# Shaping a nanobody against YedF

The target is the sulfurtransferase-like selenium metabolism protein YedF from Heliorestis, possibly a single domain of it.

Target sequence: MKKTETMTLPESYTVGSEESITSVETDLVLHKSTIYFLKSDSIGQGSEELGKVLIKSFFYTLAEADQVPGTIILLNRAVLLACEESPVLESLLALEERGTQILSCGTCLDYYKMKEKVVSGKVSNMYTLVELLNSATKVVSL

Starting nanobody: QVQLQESGGGLVQAGGSLRLSCAASGSLSSNYAMGWYRQAPGKQREFVAISFGTLTKVAGSVKGRFTISRDNAKNTVYLQMNSLEPEDTAVYYCNVMLFLEDYWGQGTQVTVSA

The predicted pose of the binder on its target:
């Protein structure tokens, strides 16, 4: 309860239009200090085929959720998720539209030769990524 | 099922302009991306532009020359191509991304002569 101090915080509302602004009432949509941290283009350690299905289902579900993270960090093979031909590109664009910042590791993109093929989000560096992880109130690692 | 109808390709001299359009019909959800990819002979298909909601993204190689726009009431996406160069010669494909499936047009040829 945010009795008197706010409950909201969660903060969004809009859907559907335009400029979104948070306010104090309910928790809304964009959790600015929550980070989703992905290290692969699949989920789990088991069947890769299943893991690729799961990552697609995960991002589809996240993009439709009432609350979304303020930042998604993509490291290692996960950088491919933000690039041309990614099966989750529509979901990442939907999250970006809702205000989620999507950051891909630049060294990782160079390794996979995909730096010029990023579509969703932007390229970042390890200094920025570590600072964000250190200041986050919640990190969900997958 | 989704059907895509592309138009607007053709032959143009370097420095010229073309406008491609792609109309989508069929079982469309309210949330989907539309975009353009291209493939030159002997090369891999490459991303050109995409639109989702109010977001547009354009490939770095055509930034400043190509613009994507969309008429949601008509489920139609447009690619305005200015300052065309011979290297832009390719078959241009319309793409609709639904969360579960992607759909592709038949392609329209754009040829830029020197």
């Amino acid at each position: 309860m945010k009795k008197t101090e706010t409950m909201t915080l969660p903060e969004s509302y809009t859907v559907g239009s335009e400029e979104s602004i948070t306010s104090v009432e309910t928790d809304l949509v964009l959790h600015k200090s929550t980070i989703y941290f992905l290290k692969s283009d699949s989920i789990g350690q088991g069947s890769e085929e299943l893991g690729k299905v799961l990552i697609k289902s995960f991002f589809y579900t996240l993009a439709e959720a009432d609350q979304v993270p303020g930042t998604i960090i993509l490291l290692n093979r996960a950088v491919l998720l933000a690039c041309e031909e990614s099966p989750v590109l529509e979901s990442l664009l939907a999250l970006e539209e809702r205000g989620t910042q999507i950051l891909s590791c630049g060294t990782c993109l160079d390794y996979y030769k995909m730096k010029e093929k990023v579509v969703s989000g932007k390229v970042s560096n390890m200094y920025t990524l570590v600072e964000l992880l250190n200041s986050a109130t919640k990190v969900v690692s997958l | 099922q989704v059907q895509l109808q592309e138009s607007g390709g053709g032959l143009v001299q370097a420095g010229g302009s073309l406008r491609l359009s792609c109309a989508a019909s069929g079982s469309l959800s309210s949330n989907y991306a539309m975009g353009w990819y291209r493939q030159a002979p002997g090369k891999q298909r490459e991303f050109v532009a995409i639109s989702f909601g109010t977001l547009t993204k354009v490939a770095g190689s055509v930034k400043g020359r190509f613009t994507i726009s969309r008429d949601n009431a008509k489920n139609t996406v447009y690619l305005q191509m200015n300052s065309l160069e011979p290297e832009d010669t390719a078959v241009y494909y319309c793409n609709v991304m639904l969360f579960l499936e992607d759909y592709w047009g038949q392609g329209t040829q754009v040829t830029v002569s020197a």

The starting design has no reliably predicted position on the target. Every structure and effect on binding here comes from computation, not measurement. Residues are numbered sequentially along each chain, not by an antibody scheme. Mutations are always in the binder, and each variant is made from and compared with the working design, the best so far.

## Across the three binding loops

Problem: Is F99->L, in CDR3, predicted to bind better, worse or equally well?

Solution: Worse. Leucine keeps the position hydrophobic but removes the ring. Neither version docks convincingly, so no contact explains the decline.

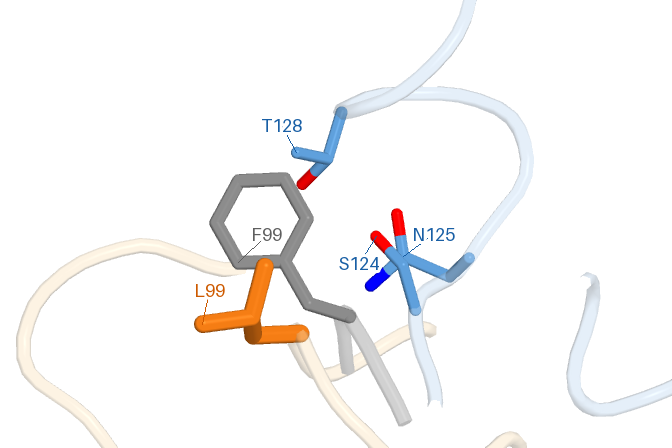
F99->L near target S124, N125 and T128, with the old binder laid onto the new pose, old side chain gray, new orange and target residues blue. The close-ups each come from a single predicted structure, whose polar contacts are dashed; the text follows the consensus of the predictions, so the two can differ.

Problem: Would predicted binding improve or decline after N31->I, in CDR1?

Solution: It declines. A polar amide becomes a branched hydrocarbon, and the binder's placement stays uncertain.

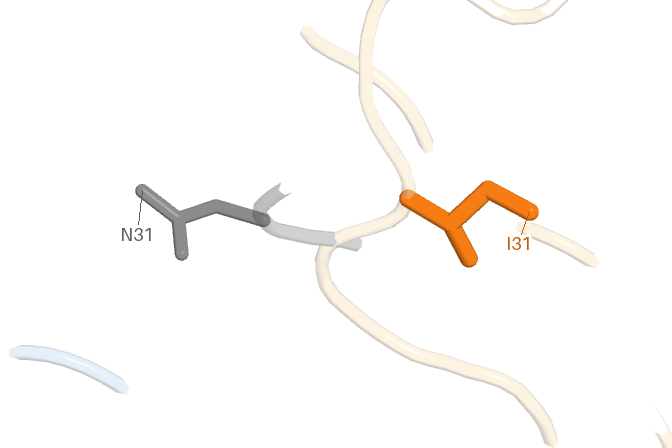
N31->I, with the old binder laid onto the new pose and no target residue close enough to draw.

Problem: True or false: A33->R/L98->V leaves predicted binding about the same?

Solution: False; it is worse. CDR1 gains a long, positive side chain and CDR3 a shorter hydrophobic one. Without a dependable pose, neither can be singled out.

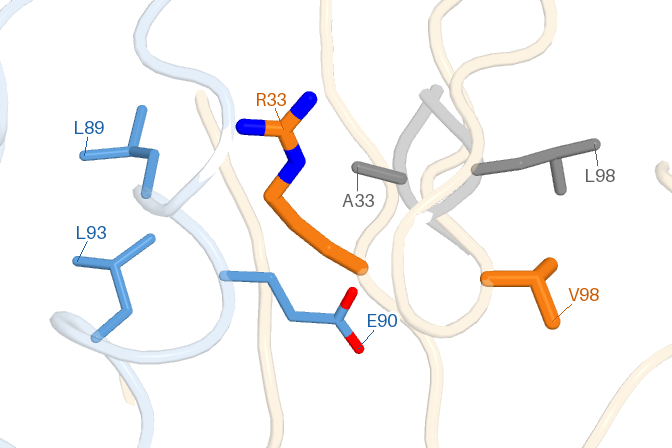
A33->R/L98->V with target L89, E90 and L93.

Problem: Is L55->F, in CDR2, expected to bind less well than the working design?

Solution: Yes, less well. The larger, aromatic side chain brings no settled interface.

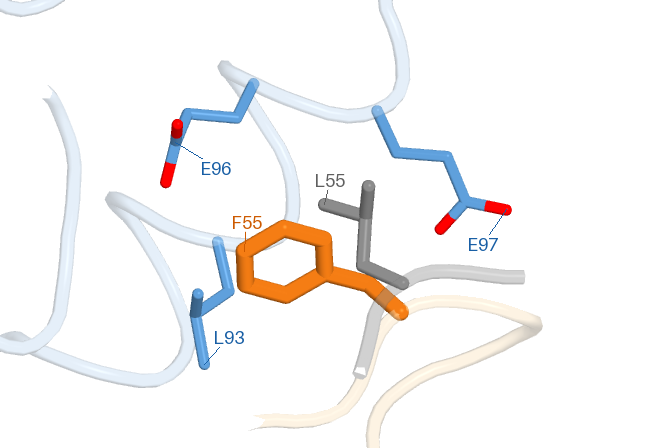
L55->F with target L93, E96 and E97.

Problem: Would dropping Y32->W, in CDR1, mean missing a better predicted binder?

Solution: No; it fares worse. Tryptophan enlarges the ring system and removes the hydroxyl, but the pose remains too uncertain to interpret. The starting sequence is still the working design.

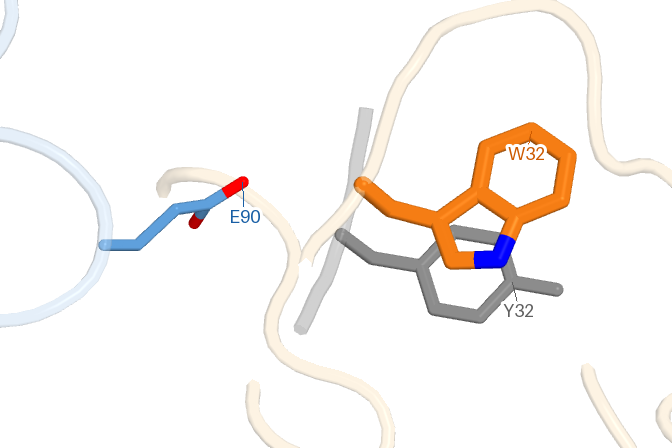
Y32->W with target E90.

## CDR2 and CDR3

Problem: Is F52->Y/E101->D a better, worse or equivalent binder in the model?

Solution: Better, and it becomes the working design. A credible pose appears, with CDR2's Y52 lying against E90, L93, A94 and E97 on a target helix. Tyrosine plausibly suits this mixed surface, offering a ring to the hydrophobic residues and a hydroxyl to the acidic ones. CDR3's D101 makes no lasting contact, though its contribution cannot be separated.

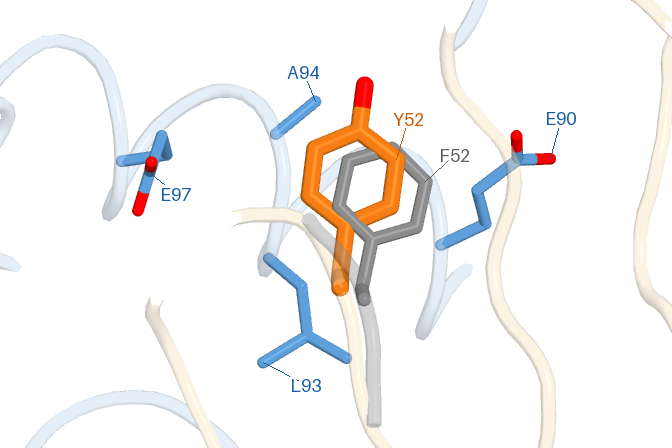
F52->Y with target E90, L93, A94 and E97.

Problem: Would predicted binding be better or worse after L55->V/A59->Y/L100->Y?

Solution: Far worse. Beforehand, binder L55 rests on target L93, E96 and E97, binder A59 grazes target E84, and binder L100 lies against target K56 and Y60. Afterward, the pose is no longer reliable. Valine may reach too little or the tyrosines may crowd their sites.

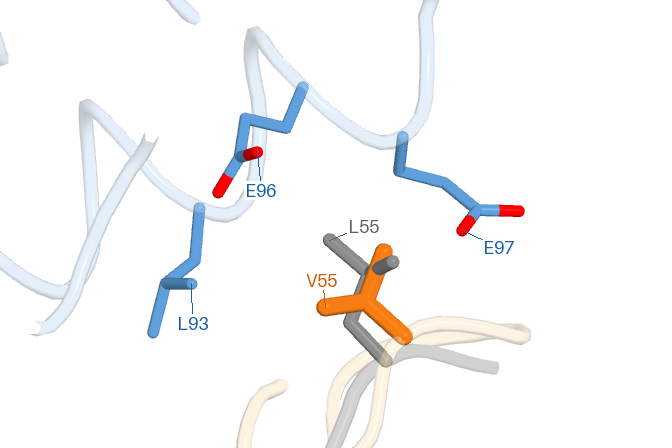
L55->V with target L93, E96 and E97.

Problem: True or false: F99->G and the working design are predicted to bind about equally?

Solution: False; the variant binds better in the model and is carried forward. The ring's packing against target Y60 disappears, but the pose shifts and G99's backbone hydrogen-bonds to target E90. Framework residue F47 also gains a backbone hydrogen bond to target E85. Glycine's small size and flexibility may allow a better fit overall.

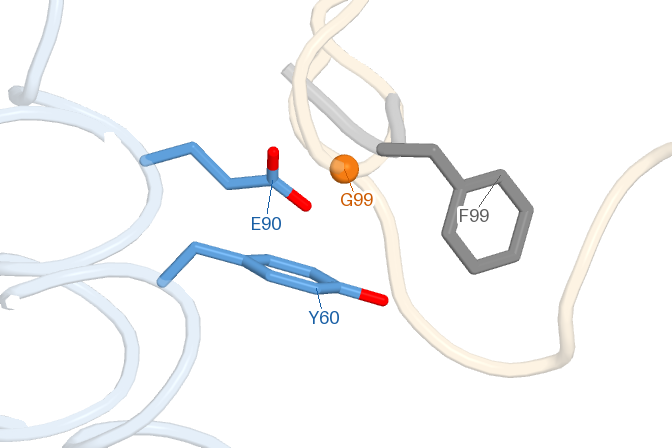
F99->G with target Y60 and E90.

Problem: Is L100->I expected to weaken binding?

Solution: Yes. Both side chains sit against target K56 and Y60, and I100 even adds a backbone hydrogen bond to that lysine. The contacts do not account for the decline; branching nearer the backbone might suit this loop less well.

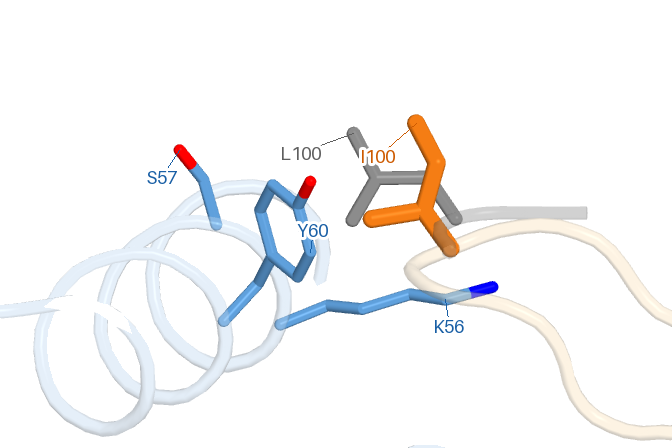
L100->I with target K56, S57 and Y60.

## Around the CDR2 turn

Problem: Would dropping N31->I/T54->S mean missing a better predicted binder?

Solution: No, it comes out about the same, and the working design stays. Binder position 31 only brushes target E90 either way. Binder S54 keeps threonine's backbone and side-chain hydrogen bonds to target E97, but loses the packing against it. Hydrogen bonds from binder F47 to target E85 and from binder K57 to target V119's backbone also go. The retained hydroxyl may be what matters most at position 54.

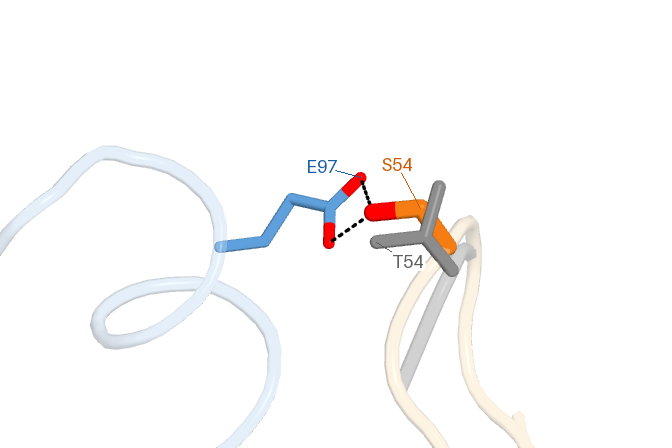
T54->S with target E97.

Problem: How does T54->N/L55->F/G99->Y compare in predicted binding: better, worse or equivalent?

Solution: Far worse, with no dependable pose. All three mutations enlarge residues that touch the target: binder T54 bonds to E97, binder L55 covers L93, E96 and E97, and binder G99 bonds to E90. Crowding is plausible, but the cost cannot be divided among them.

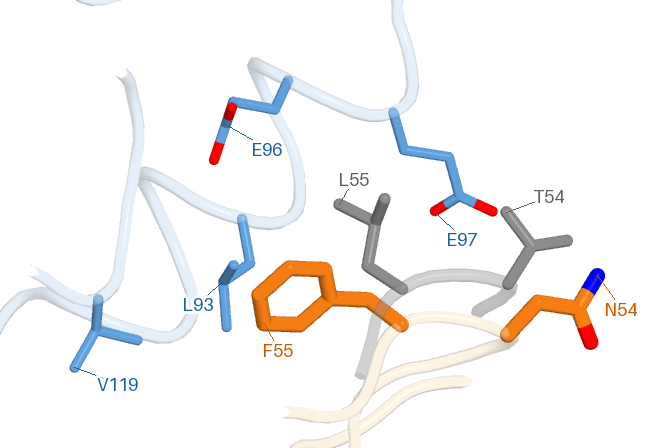
T54->N/L55->F with target L93, E96, E97 and V119.

Problem: Would the binder be expected to do better or worse after I50->T/Y52->E/G99->K?

Solution: Far worse; again the docking becomes uncertain. Binder I50 and Y52 both cover target L93 in the working design, and polar replacements probably do that poorly. Glutamate also brings negative charge toward an acidic helix, while lysine adds bulk where binder G99 bonds to target E90. Any of these could contribute.

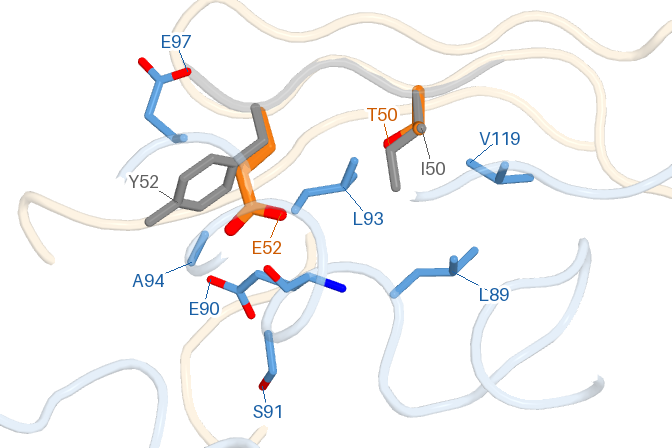
I50->T/Y52->E laid onto the earlier design's pose, with target L89, E90, S91, L93, A94, E97 and V119.

## Along CDR3

Problem: True or false: V58->Y/M97->L/L98->Q makes little difference to predicted binding?

Solution: False; it improves, and all three mutations are kept. Binder M97 lies on target P87 and E90, whereas leucine lies on L89 and E90, a plausible hydrophobic match with L89. Binder position 98 still just brushes target E90, and position 58 has no stable contact either way.

In the framework, Y37 gains a hydrogen bond to target E85's backbone, and F47's backbone bond moves from target E85 to E84. Binder A33's packing on target E90 and binder K57's bond to target V119 are lost. No single mutation can take the credit.

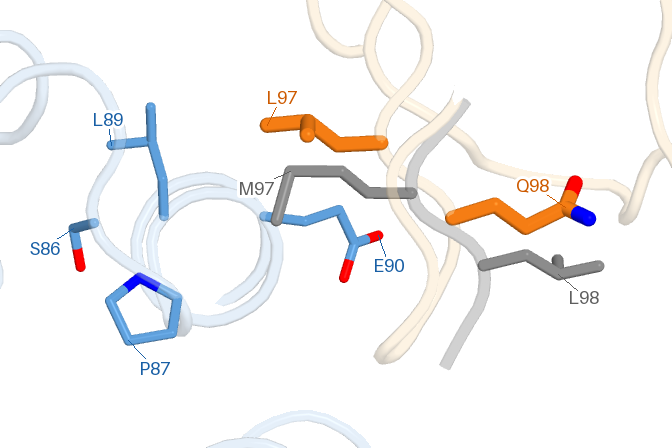
M97->L/L98->Q with target S86, P87, L89 and E90.

Problem: Is D102->S predicted to bind less well than the working design?

Solution: No, better, and it is carried forward. Neither residue holds a contact with the target, so the effect seems indirect. Removing a negative charge may help opposite a glutamate-rich surface.

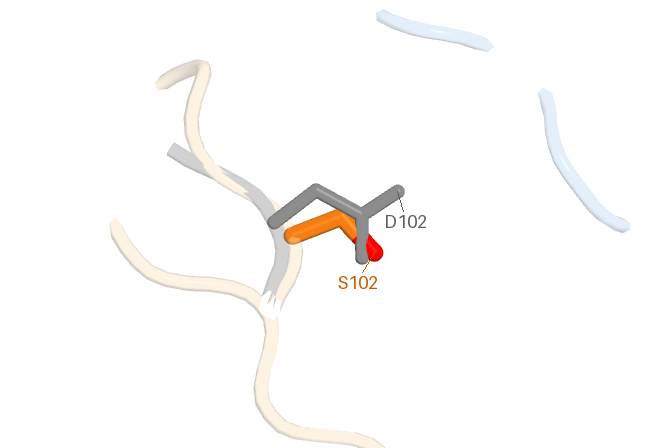
D102->S, with no target residue close enough to draw.

Problem: Would dropping G99->V mean missing a better predicted binder?

Solution: No; it is far worse. Valine presses against target Y60 and E90, which glycine now only skims. Meanwhile, binder Y37 loses its hydrogen bond and packing with target E85, and binder K57 loses its packing on target V119. A side chain here apparently disturbs the wider fit, consistent with the gain from removing phenylalanine.

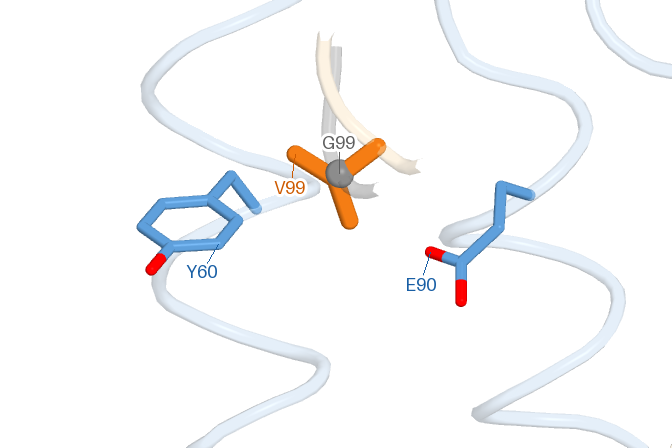
G99->V with target Y60 and E90.

## CDR1 and the flank of CDR2

Problem: Is N31->D a better, worse or equivalent binder by prediction?

Solution: Worse. Both residues make only glancing contact with target E90, so the contacts leave the result unexplained, although aspartate could be repelled by that glutamate.

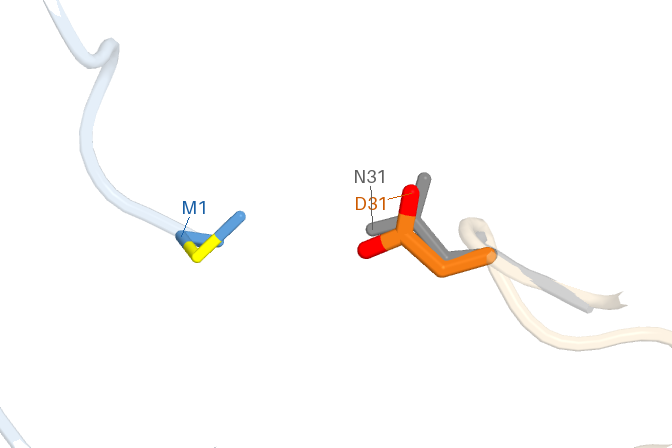
N31->D with target M1.

Problem: Would modelled binding rise or fall after N31->Y/K57->M?

Solution: It falls sharply. Binder Y31 still only grazes target E90. Binder K57 forms a salt bridge with target E96 and rests on V119, whereas uncharged methionine merely brushes V119 and G121. Binder Y37's contacts with target E85 and binder T54's packing on target E97 also vanish. The lost salt bridge is the likelier cause, though it is not tested alone.

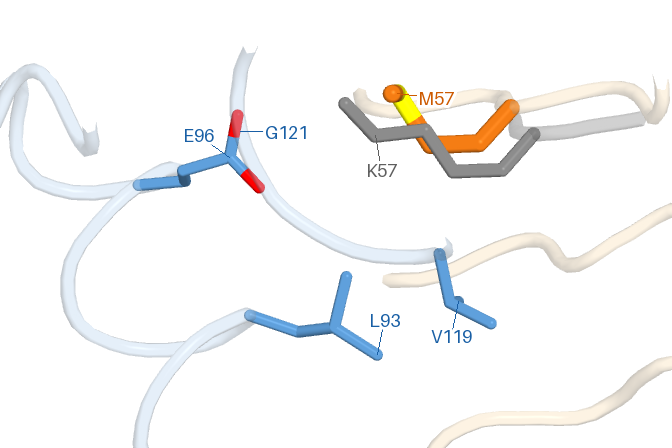
K57->M with target L93, E96, V119 and G121.

## What the target asks of a binder

The best design carries F52->Y/V58->Y/M97->L/L98->Q/F99->G/E101->D/D102->S. It has a confidently modelled interface and is predicted to bind far better than the start.

Final sequence: QVQLQESGGGLVQAGGSLRLSCAASGSLSSNYAMGWYRQAPGKQREFVAISYGTLTKYAGSVKGRFTISRDNAKNTVYLQMNSLEPEDTAVYYCNVLQGLDSYWGQGTQVTVSA

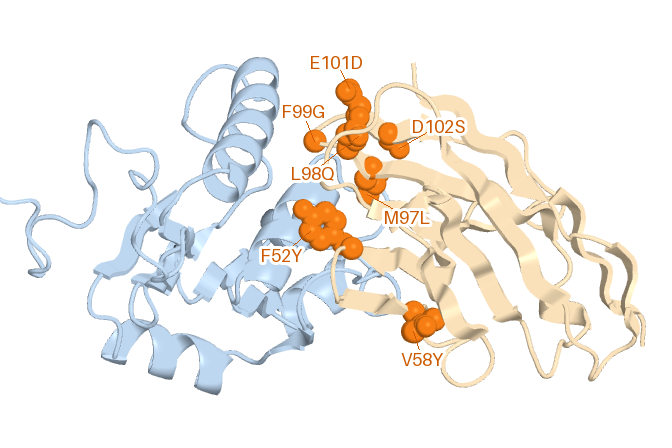
The final complex, with the target pale blue, the binder pale orange and side chains that differ from the start as orange spheres.

The predictions favor hydrophobic cover for the target helix, ringed by partners for its glutamates. Binder I50, Y52 and L55 surround target L93, and binder L97 meets target L89. Binder Y52 hydrogen-bonds to target E90, a small hydroxyl residue at binder position 54 engages target E97, and positive binder K57 pairs with target E96.

The framework holds the target's acidic loop, with Y37 and F47 against target E84 and E85, and R45 forming a salt bridge to E85; these binder positions are never varied. In CDR3, the predictions prefer glycine at 99, leucine at 100 against target K56 and Y60, and serine over aspartate at 102.

They disfavor bulk at binder position 99, isoleucine at 100 and aspartate at 31. With less certainty, because the mutations come in combinations, they also argue against losing the charge at 57, enlarging the residues at 54 and 55, or replacing those at 50 and 52 with smaller polar or acidic ones.